User: The target is a PsbP C-terminal domain-containing protein from Petrosaviidae, possibly just one domain of it. Where does this 72-residue minibinder sit on it?

Target: MTLITSSLAVTSLTHAFVSNLSSHIRLRLQPPSVFLPSATANSTVANLSSGISRRASILAFLSFLLFPSPAVASPSDGGDDLERYTDQAEGFTLLIPSSWVKVEKAGATALFQEGKNNIGVVVNPVRLSSLREFGTADFVADKLLQAEKKKESTKSAELIEARERLGHGNIPVYEIEYLLDSTRGGMKRIFSAAFVASRKLYLLNIAYSDSQDNPLNGNTRMILEQVLHSFDTS

Starting binder: PSYPEVLIRVIHKAFSLAMEPNDEKNRRLAAIHERLFVEFEKLIEADEGEERRILAEMDRLLDEFEAVEEED

Folding the sequences together gives this model.
Amino acid sequence: MTLITSSLAVTSLTHAFVSNLSSHIRLRLQPPSVFLPSATANSTVANLSSGISRRASILAFLSFLLFPSPAVASPSDGGDDLERYTDQAEGFTLLIPSSWVKVEKAGATALFQEGKNNIGVVVNPVRLSSLREFGTADFVADKLLQAEKKKESTKSAELIEARERLGHGNIPVYEIEYLLDSTRGGMKRIFSAAFVASRKLYLLNIAYSDSQDNPLNGNTRMILEQVLHSFDTS
Amino acid sequence: PSYPEVLIRVIHKAFSLAMEPNDEKNRRLAAIHERLFVEFEKLIEADEGEERRILAEMDRLLDEFEAVEEED
């Protein structure tokens, strides 16, 4: 497991601080994110002096204890490999496959990766009370696809489905699925979700390879749908 | 520009940002996105005249984002 120092989630903290300054007394308390990945120190193990055979076993054992190999789980049926991720500071939660690695990237409130595949969350302030004030799920999907098709890198973008579900507290959550063929990333299946809560717009984007050479299989699709449907307020 | 038109562009660019593989381009895009975030914060208590100025600035920032995004 790579040590990711999420204790330096300064970018997320910066966004939360600005939001809190504009939300005066009632919403000034937005604590820093305390969701740190398990921290395992990567240390250079000094070789022991003579007599290595017995004490080398101790060092090898300590290296195992200090730097456990990440559990490389084979893909399994949905649910078995899913772990709940919650960002208390921003106020969202979703299920994340345990084999995906959380990374820090500028502009993303949370980002998880498996190879070239991504699950990303962005949180922005907004003047909406509800996403329905903006439009229907079909309207939003149509506008997003229009914007995507304007990119030079986009060879095609095909809407598969747009729908609304209710999250916790009956908050509307829009879910959008489309196929993207891009000169930069090839064929991908995109699952997006959005909701508005507490004057913040929460955006989830899942991008997964889906080409003839590497098609999205049904088991993986089922896992990604569980991630998508789990995106909610915390 | 209208608030809904600007919001759609911001949403679209937010979805794109985390997927930019070029680290230098990503840092430039993220910096523009951070400036957009600041403008969103200003909208919360903006009056009608200030809203027009803020939305115009966001529109310029989105144009800048797209120009950087399109660089080879």

Reply: Its first helix lies across the target's strands, around V122 and L203, and beside helical residues such as F134 and E148. Its second helix passes target P125. All structures and binding effects here are computed predictions, not measurements. Each mutant is compared with the template, the best design so far.

User: How would F15N with K25E alter the interaction?

Reply: It would weaken it greatly, by prediction. Binder F15 rests against target S192, L203, L204 and N205, while the smaller, polar asparagine keeps only N205. Binder E25 gains a salt bridge to target R184, but binder E20 loses its own as the pose shifts. Lost aromatic packing is a plausible cause, though neither change is isolated.

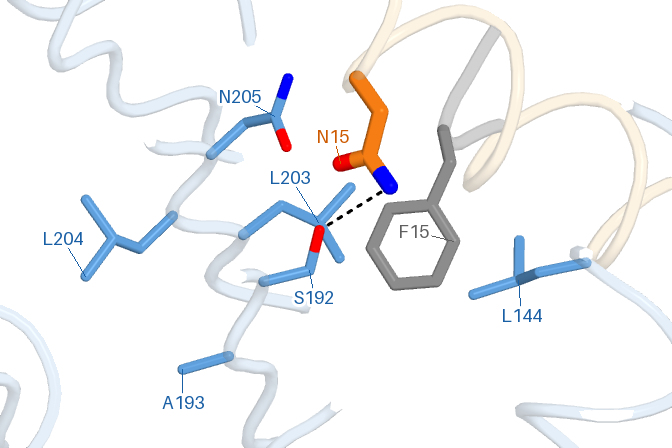
F15N near target S192, L203 and N205, with the old side chain gray, the new one orange and target residues blue. In every panel, a dashed line is a polar contact in that particular model; the discussion ignores those that don't recur across predictions.

User: Does M19N help or hurt?

Reply: Neither, in the model. Asparagine only grazes target A207, where methionine packs. New hydrogen bonds elsewhere, to target E104 and K105, may compensate.

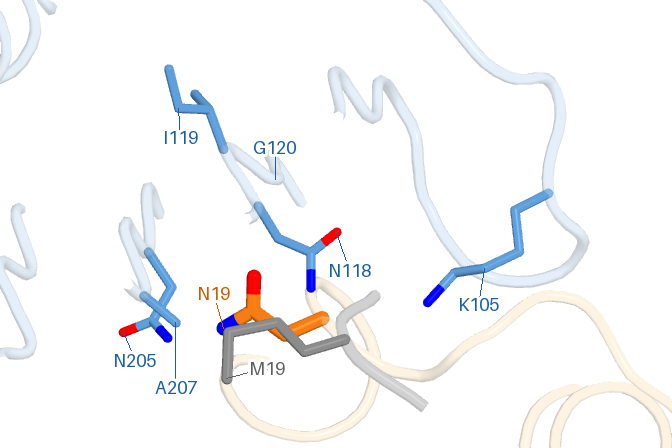
M19N near target N118, N205 and A207, with the old binder laid onto the new pose.

User: Does E70F leave affinity intact?

Reply: No, predicted affinity drops. In the third helix, phenylalanine removes a like-charge pairing with target E152 and lies against target K151 and E152. The pose shifts, but these contacts don't explain the loss.

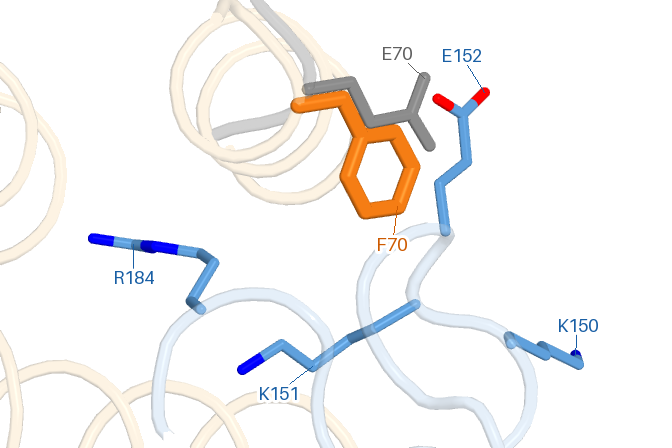
E70F beside target K151 and E152.

User: Where does the mutant with A14S and S16R stand relative to the template?

Reply: Ahead in predicted binding, so it becomes the template. In the first helix, S14 keeps alanine's contact with target V122 and adds a hydrogen bond to target N124. Binder S16 hardly reaches target K151, whereas arginine forms a salt bridge with target E148, despite that lysine's nearby charge. The pose shifts too, and either new polar pairing could contribute.

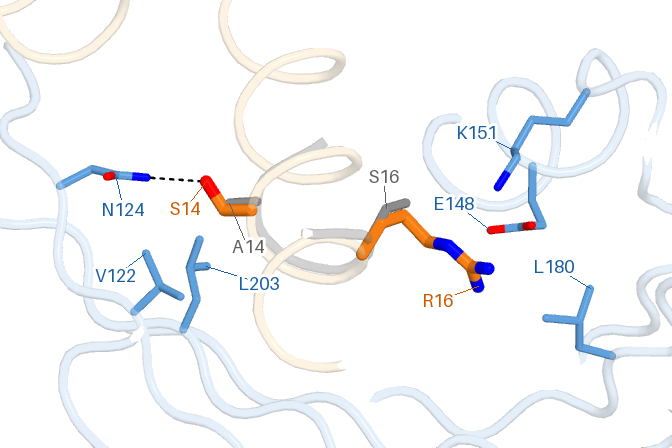
A14S and S16R with target V122, N124, E148 and K151.

User: What happens to binding with E41L?

Reply: It is predicted to stay roughly unchanged. Glutamate and leucine both lean on target P125, so extra hydrophobicity seems to add little.

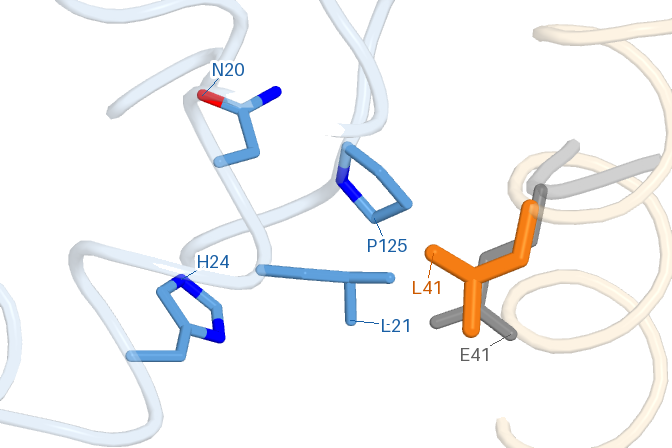
E41L near target H24 and P125.

User: How would F37V affect the interaction?

Reply: It would strengthen it, by prediction, and V37 joins the template. In the second helix, phenylalanine touches target H24 and P125, while valine keeps only P125. A compact side chain may fit more easily, though the contacts alone don't explain the gain.

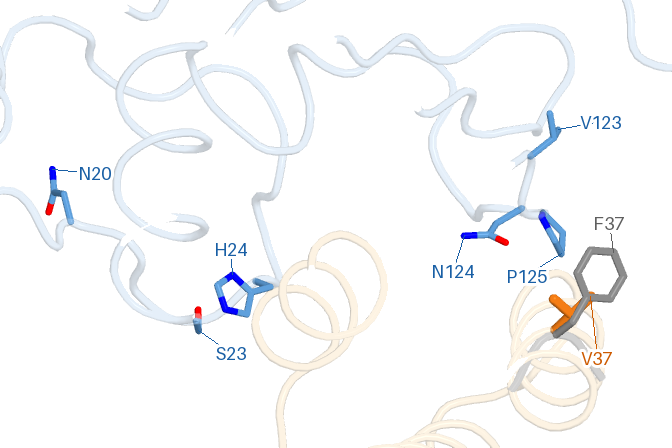
F37V with target H24, N124 and P125.

User: Is H12R a help or a hindrance?

Reply: It hurts predicted binding badly. Binder H12 nestles against target A147, E148 and K151, hydrogen bonding to E148. Arginine makes a salt bridge there but brings positive charge near K151. The pose shifts and binder R16 loses its bridge to E148, suggesting the arginines compete.

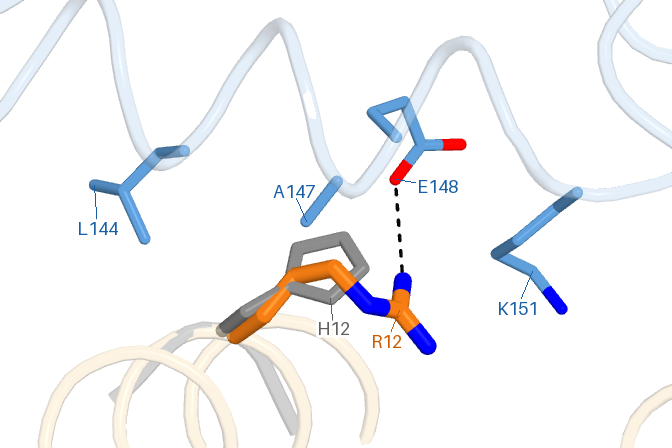
H12R among target A147, E148 and K151.

User: Is affinity preserved with S2L and D23M?

Reply: No, computed affinity falls sharply. Both lie in binder loops, and position 2 has no stable target contact either way. Methionine replaces D23's salt bridge to target K105 with packing against target V103 and K105. The pose shifts, and binder Y3 lets go of target R127. The lost charge pair may matter, but the changes aren't tested separately.

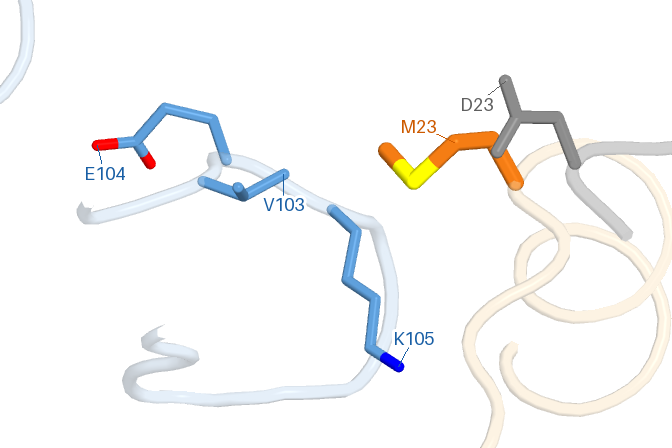
D23M beside target V103, E104 and K105.

User: Where does I8M stand?

Reply: Level with the template in modelled binding. Methionine keeps isoleucine's contacts with target F134 and K143 and adds L144. Binder I11 meanwhile loses target L144 and L203, so the packing seems merely redistributed.

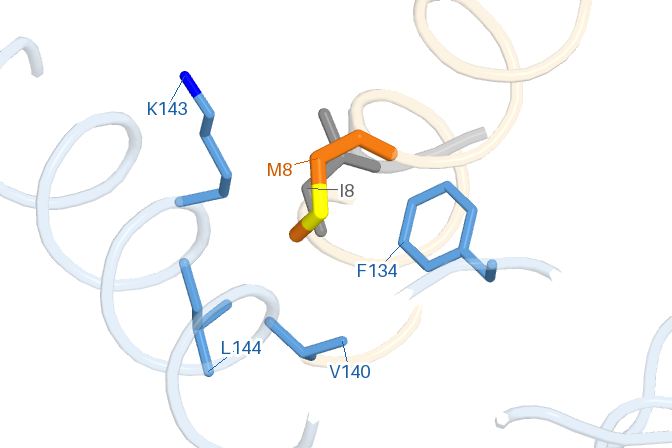
I8M with target F134, K143 and L144.

User: What if we go with L7F?

Reply: Expected binding hardly moves. The ring retains leucine's contacts with target V126, L128 and F134 and also reaches L131 and L201. Losses elsewhere, including binder Y3's hydrogen bond to target R127, may offset that.

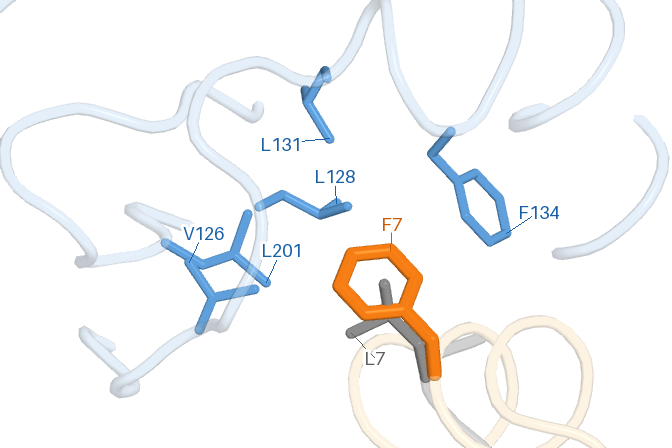
L7F among target V126, L128, L131, F134 and L201.

User: What would P4Y do to the interaction?

Reply: Likely nothing, going by the prediction. Proline and tyrosine both meet target F134, and the larger ring finds no further steady partner.

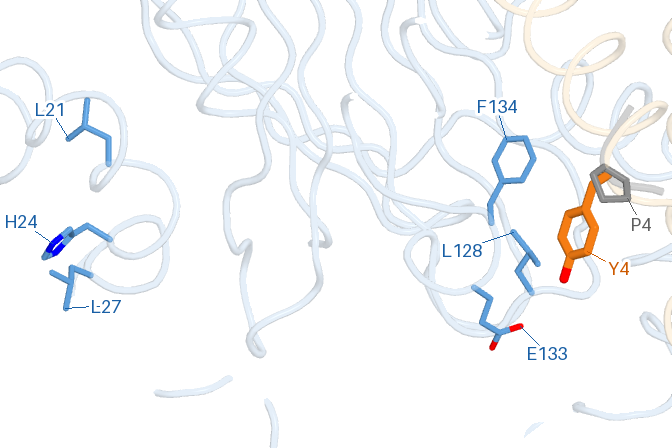
P4Y near target L128, E133 and F134.

User: Does F40A help or hurt?

Reply: It helps predicted binding, and A40 enters the template. Both side chains only brush target P125. Elsewhere, binder I44 gains contact with target V126, and binder F15 and L17 gain backbone hydrogen bonds to target N205 and K105, while other hydrogen bonds disappear. Removing bulk may let the helices settle better.

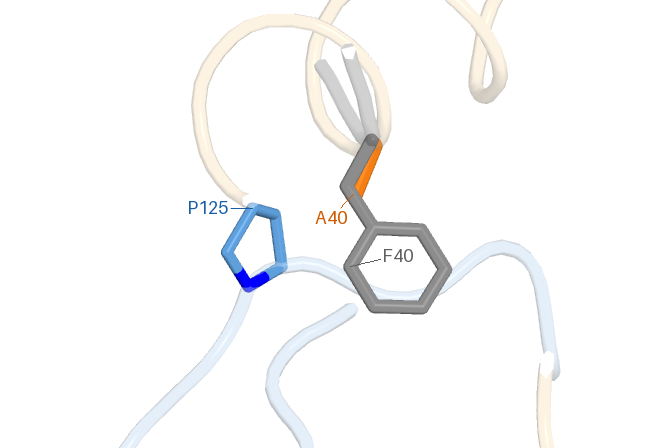
F40A beside target P125.

User: Does M19N leave affinity intact on this newer template?

Reply: Yes, predicted affinity holds. Methionine's packing with target I190 and A207 gives way to asparagine's with target N118 and N205. This mixed surface seems to accept polar and nonpolar partners.

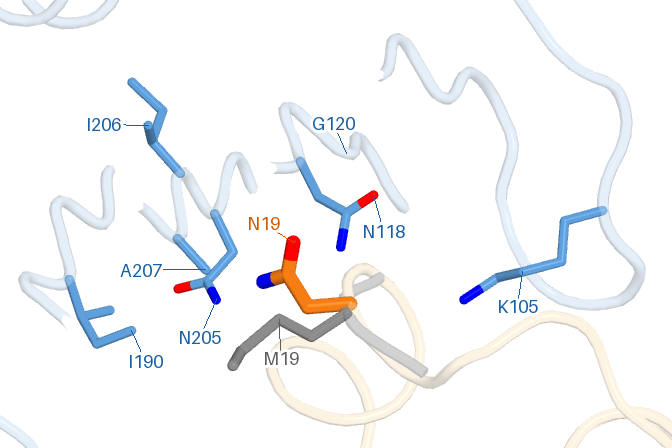
M19N with target N118, I190, N205 and A207.

User: How does V10Y compare with the template?

Reply: They are level in computed binding. Valine scarcely reaches target N124, while tyrosine lies against it and hydrogen bonds to the backbone of target P125. Binder P4, L7 and H12 lose contacts, perhaps cancelling the benefit.

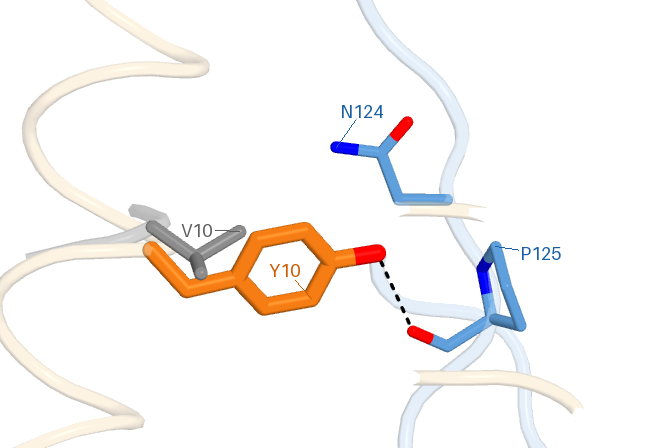
V10Y next to target N124 and P125.

User: What becomes of binding with E41R?

Reply: It stays about the same in the model. Arginine touches target P125 as glutamate does, suggesting charge matters little here.

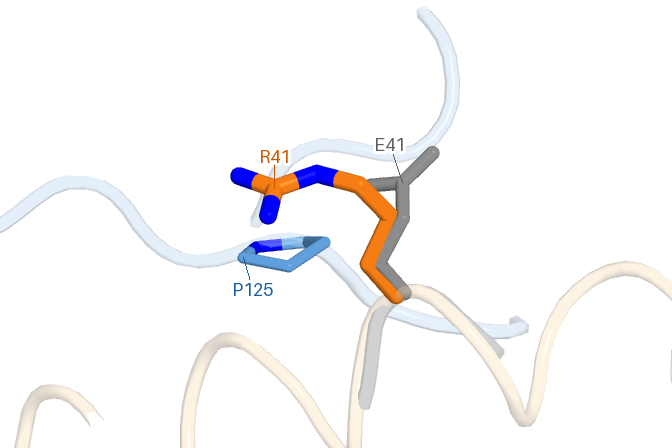
E41R beside target P125.

User: How would E70H affect the interaction?

Reply: It isn't expected to make a difference. Histidine removes the negative charge near target E152 and only skims that residue. Binder R16 loses its bridge to target E148, possibly offsetting any relief.

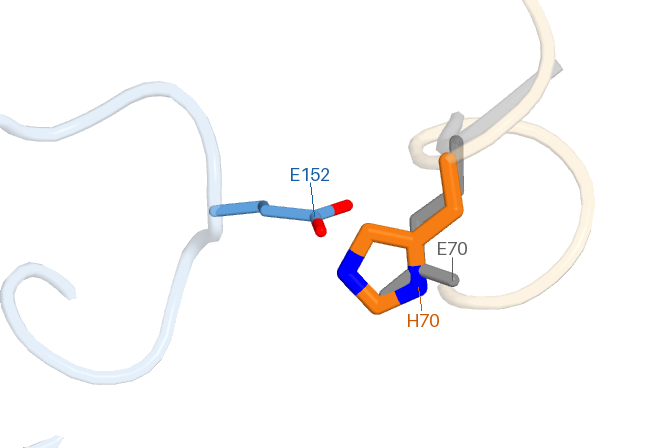
E70H near target E152.

User: Do M19V and A30I together help or hurt?

Reply: Neither, as predicted. Valine keeps the backbone hydrogen bond to target N118 and the contact with A207, trading I190 for packing against N118 and N205. Isoleucine extends alanine's contact with target A106 to G107. Binder P4 and I44 lose contacts, and each change's separate effect is unknown.

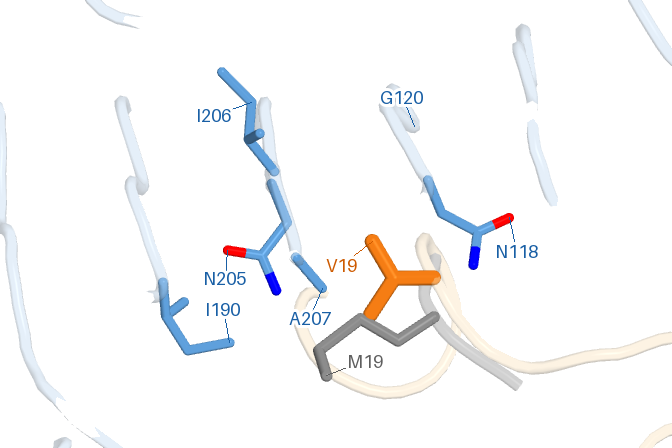
M19V among target N118, I190, N205 and A207.

User: Which design is best overall?

Reply: The one carrying A14S, S16R, F37V and F40A. Its predicted binding is far better than the start's, and its interface is modelled with confidence.

Final binder: PSYPEVLIRVIHKSFRLAMEPNDEKNRRLAAIHERLVVEAEKLIEADEGEERRILAEMDRLLDEFEAVEEED

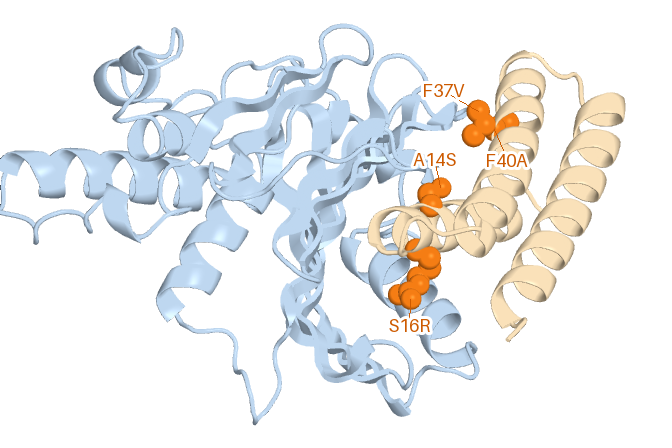
The final complex, with the target pale blue, the binder pale orange and side chains that differ from the start as orange spheres.

User: What does this target want from a binder?

Reply: The predictions favor a first helix with a hydrophobic face: binder L7, I8, I11 and an aromatic F15 covering target V126, F134, L144 and L203. Alongside, they favor binder H12 hydrogen bonding to target E148, and the pair S14 and R16 reaching target N124 and E148. Facing target P125, the second helix does better with small residues, V37 and A40, than with phenylalanines.

Binder positions 19 and 41 tolerate varied side chains, and more bulk at 4, 7 or 10 brings no predicted gain. The predictions argue against arginine at 12 and phenylalanine at 70. Less certainly, since each comes with a second change, they also argue against giving up the ring at 15 or D23's salt bridge to target K105.